# A nanobody against peptidyl-tRNA hydrolase

The target is peptidyl-tRNA hydrolase from an unclassified Pseudoclavibacter.

Target sequence: MSDIQPVEAPASNLVQPIAVVPGAHFETIAAVAIASNLAAAHADLDAEPWRTWLSRAFTKTVRRISKPADARFIAELSAADPASRSFTVGGATAYAFAPVAYDDFPKRLRQLRVAGLDLERDGEGLRVNGPTERGPAQTGQPQMLVSRDVAMTTGKTAAQVAHALMVWLIQLRAIDEATFLAWCEHPHLAVCMGDLDELSADPAHTITIVDSGLTEIAPKTATVRMNRWQ

Starting nanobody, numbered sequentially along the chain: EVQLVESGGGLVQPGGSLRLSCAASGSTDFDGNVAWYRQAPGKGRELVAGIFGGRYIVYADSVKGRFTISRDNAKNTLYLQMNSLRPEDTAVYYCAFFGFSTSSPGLQPYWGQGTLVTVSS

This is the structural model for those sequences.
């Protein structure tokens, strides 16, 4: 008989707001994932809200910018906010801000479209400054394989890739700070679609991320496979 | 100051099971970013399983389906249930916590001393 108890969700309601002018599907995913992680990487990790958010849930919300006036406003808001980072991949520009309580988003951010961000897939993947996942893992080059079999919108996929990249960077920062800092100057990311039910070609060097909600394992909840950070 | 103490290692035959425990003291954030690593002789430490952001469970593909990570936040204890053990699982297993303290700021790794698991017939 196990004395193990279920893992409970963290008590924090902190959410990182991310607003994106969408480009193509994979451009949007990469821009969101990189902007989210650049904001965290440049934060004072010992200060709130970053300390609590990073030690708890990493929860993110991705909101679509569709009107030119909103794009100008969010760009100005981000430029004036030293805790904010933005990143552009092709036609997509994402703006990531410091975490806030879920209902305390800045007013203009809360008013962005609530409708899900779901774009037509533009091929099988995208590379930002790096090789595909299919090659051997190299230091500082995160490669993500997104499940083809889990139906996810562009926005949900972007959040899952951002979570995977955050896990990847936490490990990299701990073992090779110089390579982590180099990543911050020239972010790399490869994102490809794939079948996570197939055996990994290199299981000793690949890791599967499961979003269990309550940190329990359930069948068919695997969303991303990634390379090791070393 | 965070201290991590692993237990539950030992000698087991292939196909057997073990449950590892990691008791934490000196931390209030053990419920966030925690993991099991292992190190075979002559190799670097590698991730086995982790819970990140309190809910994102990761597994090395080499152990997926055989190992289960869990934790008890009330007891500040992390567990690794290891089933269907293979000789390739032989290693020293380390508990890790990526957290914050006044003496080690940022998301710094805290390691236990390790517990040896030997899978041999």
């Amino acid at each position: 008989m196990s004395d193990i108890q279920p893992v409970e969700a963290p008590a924090s309601n902190l959410v990182q707001p991310i607003a994106v002018v969408p480009g193509a599907h994979f451009e949007t995913i990469a821009a969101v994932a990189i902007a989210s992680n650049l904001a965290a990487a440049h934060a004072d990790l010992d200060a709130e809200p970053w300390r609590t958010w990073l030690s708890r849930a990493f929860t993110k919300t991705v909101r679509r910018i569709s009107k030119p006036a909103d794009a100008r406003f969010i760009a100005e808001l981000s430029a004036a906010d030293p805790a904010s980072r933005s990143f552009t991949v092709g036609g997509a520009t994402a703006y990531a801000f410091a975490p806030v309580a879920y209902d305390d988003f800045p007013k203009r951010l809360r008013q962005l479209r609530v409708a899900g961000l779901d774009l037509e897939r533009d091929g099988e993947g995208l590379r930002v400054n790096g090789p595909t996942e299919r090659g051997p893992a190299q230091t500082g080059q995160p490669q993500m394989l997104v499940s083809r079999d889990v139906a996810m919108t562009t926005g949900k996929t972007a959040a899952q890739v951002a979570h995977a990249l955050m896990v990847w960077l936490i490990q990299l920062r701990a073992i090779d700070e110089a390579t982590f800092l180099a990543w911050c100057e020239h972010p790399h990311l490869a994102v490809c679609m794939g079948d996570l039910d197939e055996l990994s070609a290199d299981p000793a060097h690949t890791i599967t991320i499961v979003d269990s909600g309550l940190t329990e394992i359930a069948p068919k909840t695997a969303t991303v496979r990634m390379n090791r950070w070393q | 100051e965070v201290q991590l103490v692993e237990s539950g290692g030992g000698l087991v035959q292939p196909g057997g099971s073990l449950r590892l425990s990691c008791a934490a003291s000196g931390s209030t954030d053990f419920d966030g970013n925690v993991a099991w690593y292992r190190q075979a002789p002559g190799k670097g430490r590698e991730l086995v399983a982790g819970i990140f952001g309190g809910r994102y469970i990761v597994y090395a593909d080499s152990v997926k389906g055989r190992f289960t990570i869990s934790r008890d936040n009330a007891k500040n204890t992390l567990y690794l249930q290891m089933n269907s053990l293979r000789p390739e699982d032989t290693a020293v297993y380390y508990c890790a916590f990526f957290g914050f303290s006044t003496s080690s700021p940022g998301l710094q790794p805290y390691w236990g001393q390790g517990t040896l698991v030997t899978v041999s017939s």

All structures and effects come from comparing computed models of the complex, not from measurement.

## 1. G53D and Y59L

In the binder's CDR2, G53 grazes target R56, A57 and F58, while Y59 forms a backbone hydrogen bond with target T208. For G53D with Y59L, predicted binding is far lower, so the starting sequence remains the working design. No reliable pose emerges. Burying a charge beside target F58 may be costly, though either substitution could be responsible.

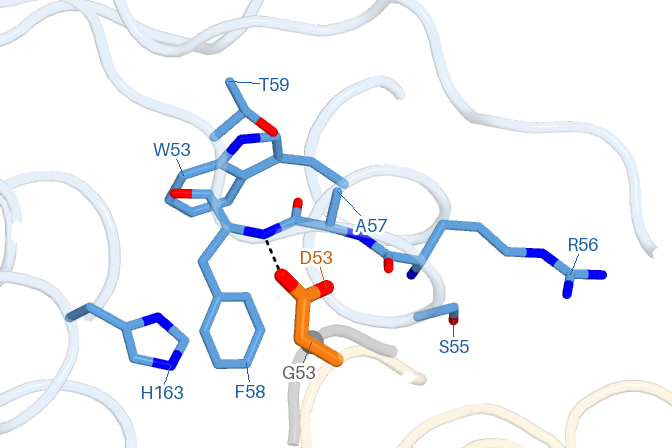
G53D near target R56, A57 and F58, with the old side chain gray, the new one orange and target residues blue. These views use one predicted model apiece and draw its polar contacts as dashes; the text follows the consensus of the predictions, so the two can differ.

## 2. D29E and N33S

In CDR1, D29 rests on target S55, and N33 hydrogen-bonds to the backbone of target L54. The binder receives D29E and N33S. The predicted outcome is a steep decline, and the pair is dropped. The binder cannot be placed with confidence; serine may be too short to reach the target backbone.

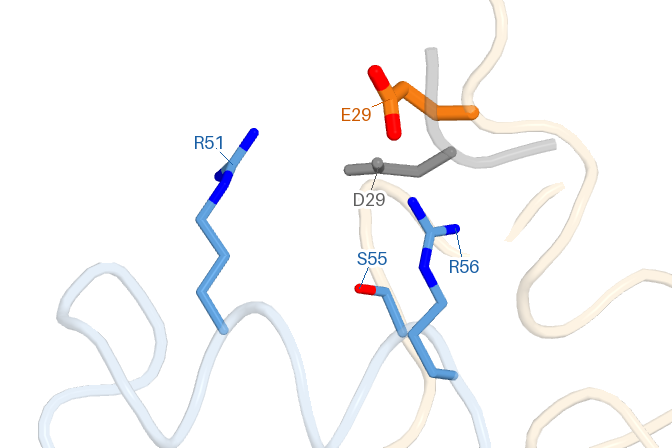
D29E, overlaid on the earlier pose, near target R51, S55 and R56.

## 3. G32H and I51N

Binder G32 in CDR1 brushes target S55, and I51 in CDR2 lies against target T215. With G32H and I51N, predicted affinity worsens, and neither is kept. H32 meets target A9, S55 and R56, but N51 finds no lasting partner. Target R56 loses its salt bridge with binder D31 and its backbone bond with binder G54, which may outweigh the gains.

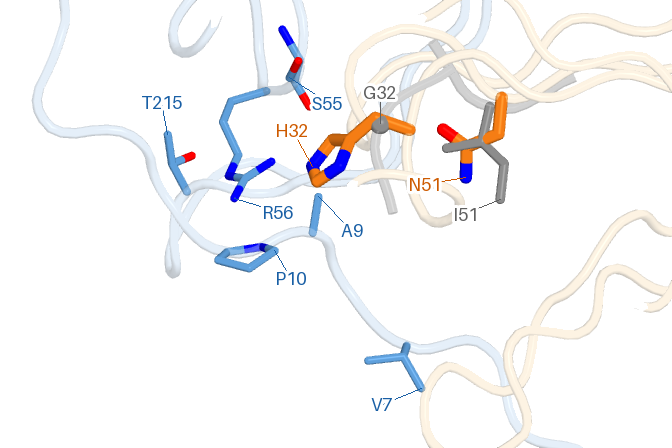
G32H and I51N with target A9, S55, R56 and T215.

## 4. G53Q and Y59A

Binder G53 again starts beside target R56 to F58, and Y59 is paired with target T208. For G53Q with Y59A, modelled binding is much lower, and both are discarded. The pose is uncertain. Glutamine is neutral, so charge at position 53 cannot explain both this result and step 1.

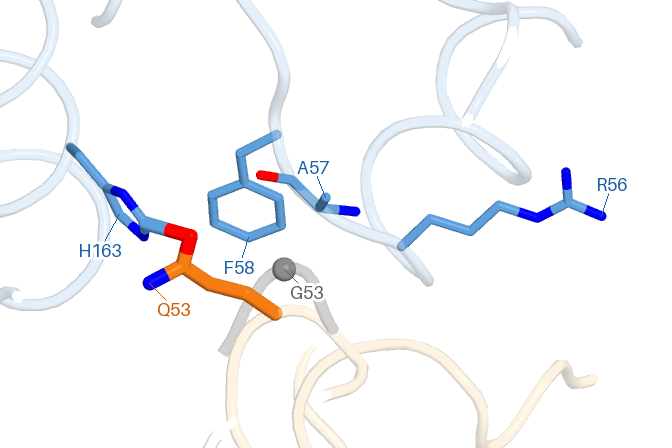
G53Q near target R56, A57, F58 and H163.

## 5. F52E and Y59P

The ring of F52 in CDR2 lies on the target helix at V167 and Q171, while Y59 bonds to the target strand at T208. The substitutions are F52E and Y59P. The expected outcome is a large decline, leaving the working design unchanged. No dependable pose remains. Both are plausible causes: glutamate brings charge to a largely nonpolar patch, and proline lacks the backbone NH used in strand pairing.

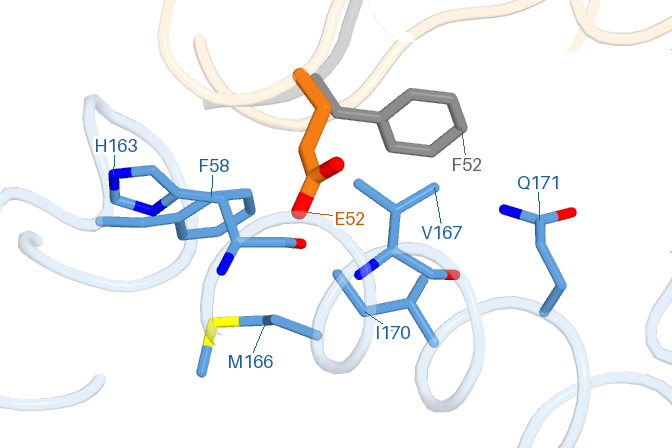
F52E, overlaid on the earlier pose, near target F58, V167, I170 and Q171.

## 6. Y56I and T102D

Y56 in CDR2 contacts target F58, H163 and D211, with a hydrogen bond to H163; T102 in CDR3 has no regular partner. With Y56I and T102D, predicted affinity improves, and this becomes the working design.

I56 still sits against target F58 and H163, and binder F52 now reaches target F58 too, although the backbone bond from binder G54 to target R56 disappears. D102 only skims target R51. A closer nonpolar fit may help, as may charge attraction to the arginine; the two effects cannot be separated.

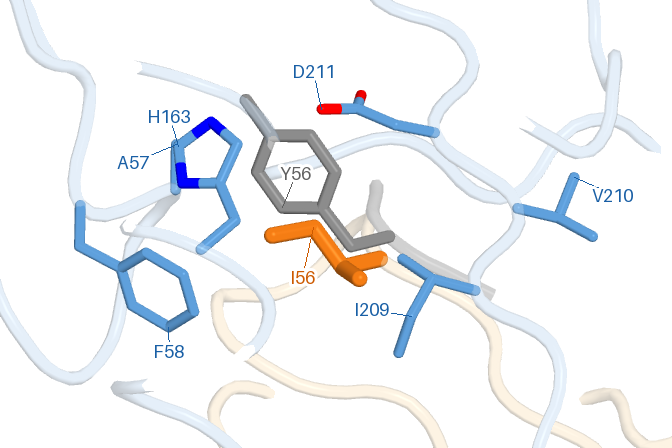
Y56I among target F58, H163, I209 and D211.

## 7. I56V and G106L

Binder I56 touches target F58 and H163, and the backbone of G106 in CDR3 hydrogen-bonds to target D46. For I56V with G106L, computed binding is far lower, and the pair is set aside. Both V56 and binder F52 lose target F58, while L106 exchanges the hydrogen bond for contacts with target A41, R173 and F180. Valine may be too short, or leucine may displace the loop.

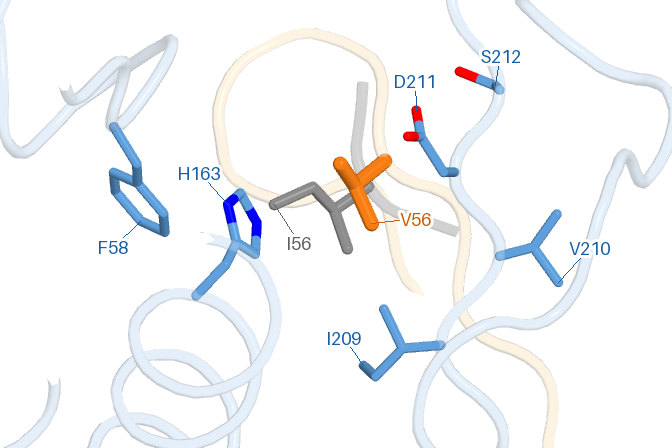
I56V near target F58, H163 and I209.

## 8. I57S and F100L

I57 in CDR2 shares a backbone bond with target V210, and F100 in CDR3 covers target L45, R51 and L54. The binder takes I57S and F100L. The predicted outcome is a sharp decline, so neither stays. No trustworthy pose is found. Serine favors strands less than isoleucine, and leucine offers less surface than phenylalanine; either could matter.

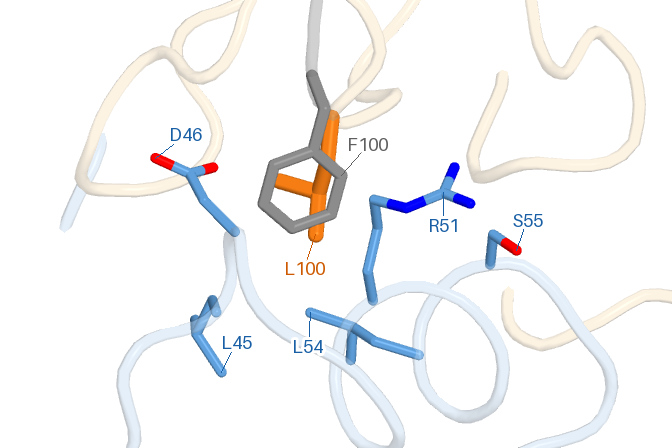
F100L near target L45, R51 and L54.

## 9. D31N and P109A

D31 in CDR1 forms a salt bridge with target R56, and P109 in CDR3 rests on target A174. With D31N and P109A, predicted affinity improves, and both join the working design.

N31 has no persistent contact, and A109 only grazes target A174. Elsewhere, binder G54 regains its backbone bond with target R56 as binder G53 loses one with target A57, and binder F98 extends onto target Q171 and I175. The benefit therefore seems indirect, perhaps from the loops settling differently.

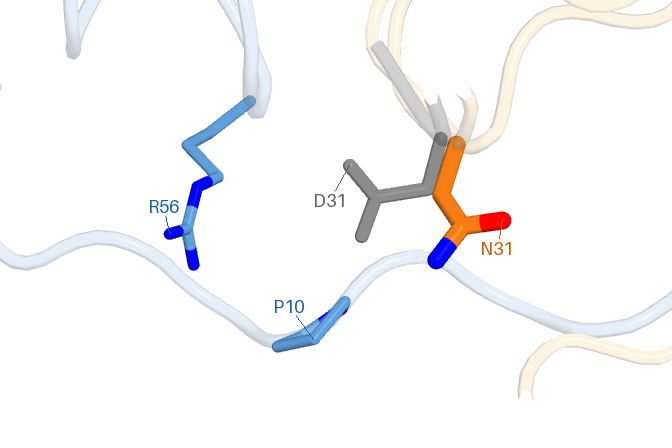
D31N near target P10 and R56.

## 10. G53N and F98Y

Binder G53 lightly touches target R56 to F58, and F98 in CDR3 lies across target I170, Q171, A174 and I175. For G53N with F98Y, expected binding is much lower, and both are dropped. The model settles on no convincing pose. Each substitution adds a polar group near nonpolar target surface, a possible cost at both sites.

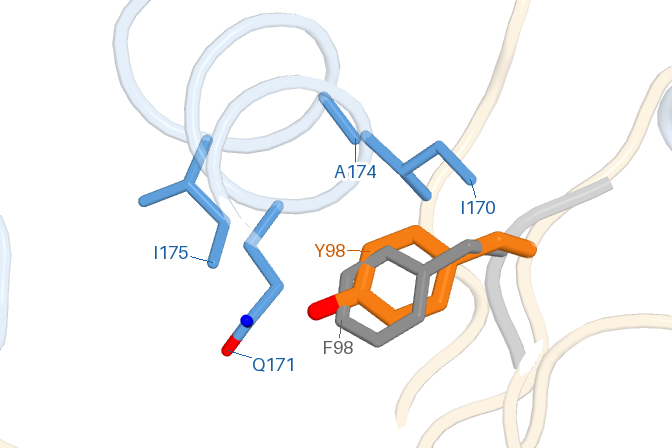
F98Y, overlaid on the earlier pose, near target I170, Q171, A174 and I175.

## 11. G32T and F98Y

Binder G32 skims target S55, while F98 spans the target helix from I170 to I175. The substitutions are G32T and F98Y. The modelled outcome is a large decline, and the working design stands. T32 hydrogen-bonds to the backbone of target S55, but Y98 loses target I175 and binder G54 loses its bond to target R56. As in step 3, a side chain at position 32 may disturb its neighbors.

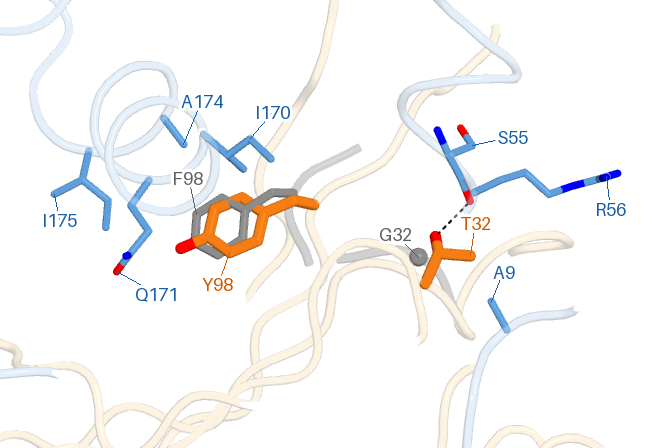
F98Y and G32T with target S55, R56, I170 and I175.

## 12. G53H and L107I

Binder G53 borders target R56 to F58, and L107 in CDR3 contacts target L54 and I170. With G53H and L107I, predicted affinity worsens greatly, and neither is retained. The binder's placement is unresolved. Histidine is another polar residue at position 53, although isoleucine's earlier branching could also spoil the fit.

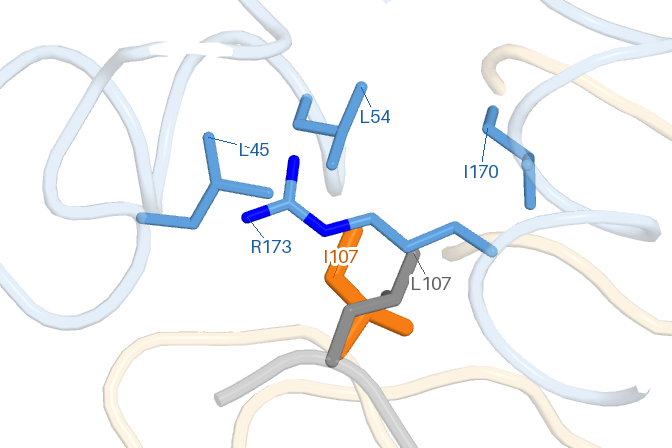
L107I, overlaid on the earlier pose, near target L45, L54 and I170.

## 13. G53F and R55Y

Binder G53 sits near target F58, and R55 in CDR2 now only brushes target E8, A9, A57, S212 and G213. For G53F with R55Y, predicted binding is lower, so the pair is left behind.

F53 reaches target L54, F58, M166 and V167, while Y55 meets target P10 and bonds through its backbone to target S212. Binder G54 loses its bond to target R56. A pose survives, suggesting that position 53 tolerates nonpolar bulk better than polar groups, though perhaps by shifting the loop.

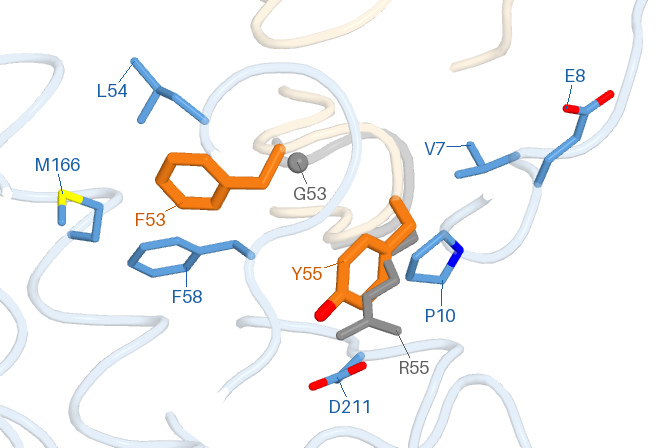
R55Y and G53F with target P10, L54, F58 and M166.

## 14. N33V and F98H

Binder N33 bonds to the backbone of target L54, and F98 covers target I170 to I175. The binder receives N33V and F98H. The computed outcome is a steep decline, and both are discarded. V33 and H98 each rest on target I170, while binder Y37 and F52 lose target Q171. Valine cannot supply the side-chain hydrogen bond, and the smaller, polar histidine probably covers the helix poorly.

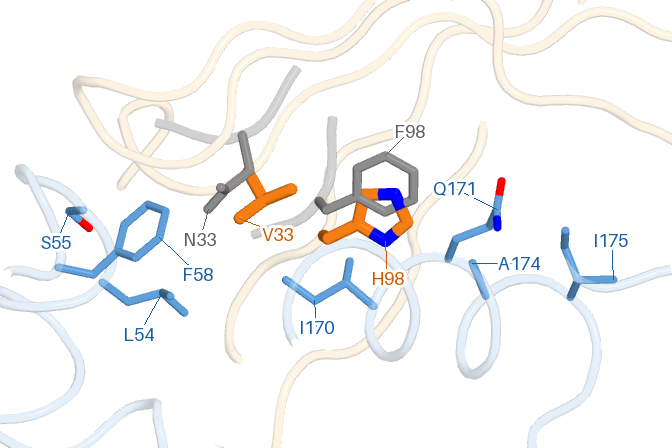
F98H and N33V with target L54, I170, Q171 and I175.

## 15. R55L and Y59W

Binder R55 lies loosely near target A9 and S212, and Y59 pairs with target T208. With R55L and Y59W, predicted affinity is roughly maintained, and the working design is not replaced. L55 touches target A9 and bonds through its backbone to target S212. W59 keeps the strand pairing and adds target I4 and V210. These gains may be offset as binder G54 loses its bond to target R56 and binder K64 leaves target T208.

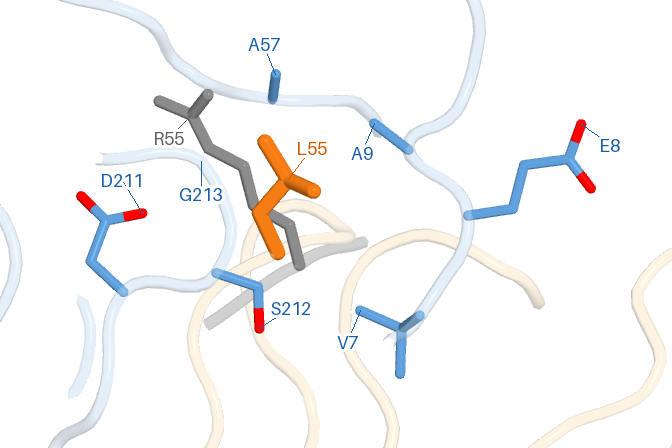
R55L near target E8, A9 and S212.

## 16. F98Y and A109S

Binder F98 contacts target I170, Q171, A174 and I175, with A109 just reaching target A174. For F98Y with A109S, modelled binding is lower, and neither is adopted. S109 changes little, but Y98 loses target Q171 and I175. Binder R55 gains a salt bridge with target D211, while binder G54 loses its bond to target R56. Tyrosine's hydroxyl seems ill suited to this patch, although F98Y never appears alone.

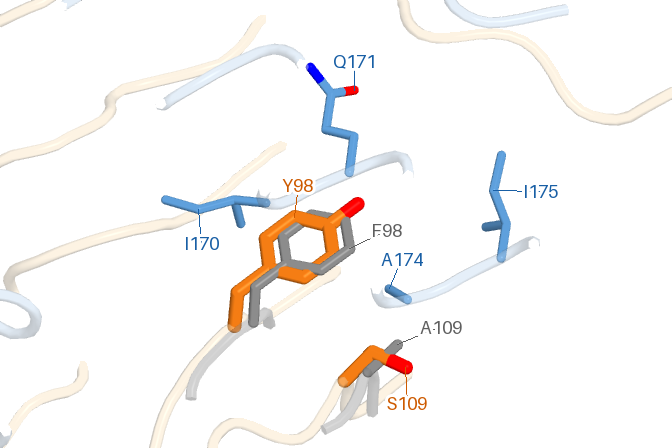
F98Y and A109S with target I170, Q171, A174 and I175.

## 17. N33Q and F52A

Binder N33 holds the backbone of target L54, and F52 nests among target F58, V167, I170 and Q171. The substitutions are N33Q and F52A. The predicted outcome is a large decline, and both are dropped. No credible pose results. Alanine would leave the ring's space empty, and glutamine may overshoot the hydrogen bond.

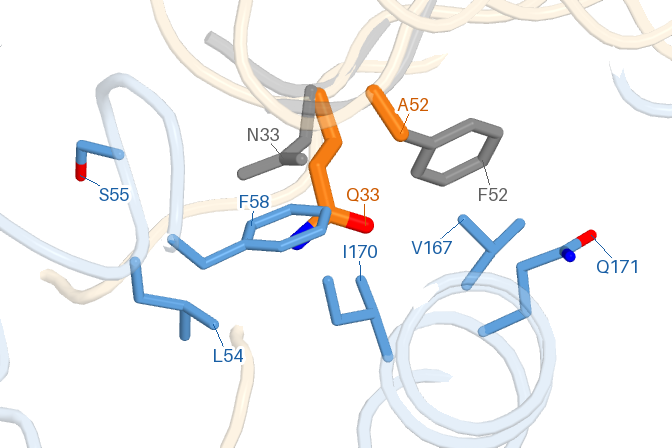
N33Q and F52A, overlaid on the earlier pose, near target L54, F58, V167 and I170.

## What the target asks of a binder

The best design carries D31N, Y56I, T102D and P109A, from steps 6 and 9. It is predicted to bind far better than the start, with a confidently modelled interface.

Final sequence: EVQLVESGGGLVQPGGSLRLSCAASGSTDFNGNVAWYRQAPGKGRELVAGIFGGRIIVYADSVKGRFTISRDNAKNTLYLQMNSLRPEDTAVYYCAFFGFSDSSPGLQAYWGQGTLVTVSS

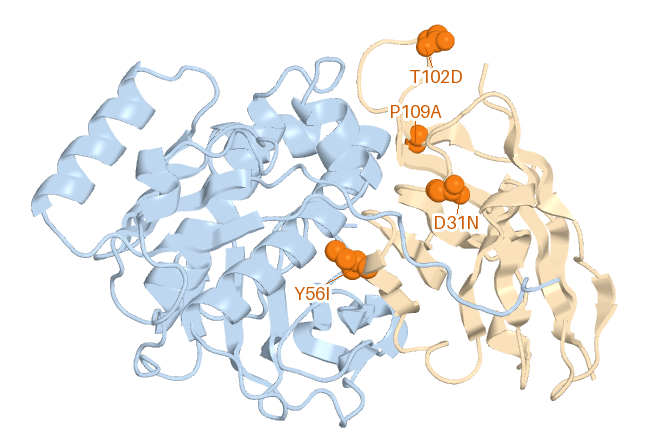
The final complex, with the target pale blue, the binder pale orange and side chains that differ from the start as orange spheres.

The predictions favor nonpolar side chains over target L45, L54, F58 and the helix from V167 to I175: phenylalanine at binder positions 52, 98 and 100, isoleucine at 56 and leucine at 107. They also favor backbone pairing of binder I57, Y59 and D61 with target V210, T208 and T206, with an aromatic residue at 59.

Hydrogen bonds from binder N33, G54 and G106 to target L54, R56 and D46 complete the loop contacts. In the framework, which no step varies, Y37 bonds to target Q171, and E46 and D61 form salt bridges with target R228 and R225. The salt bridge from binder position 31 appears dispensable.

The predictions argue against replacing binder glycines 32, 53 and 106, putting polar groups at 52, 53 or 98, or exchanging N33. Added contacts alone do not ensure a better predicted result, and because substitutions come in pairs, each single-position preference remains an inference.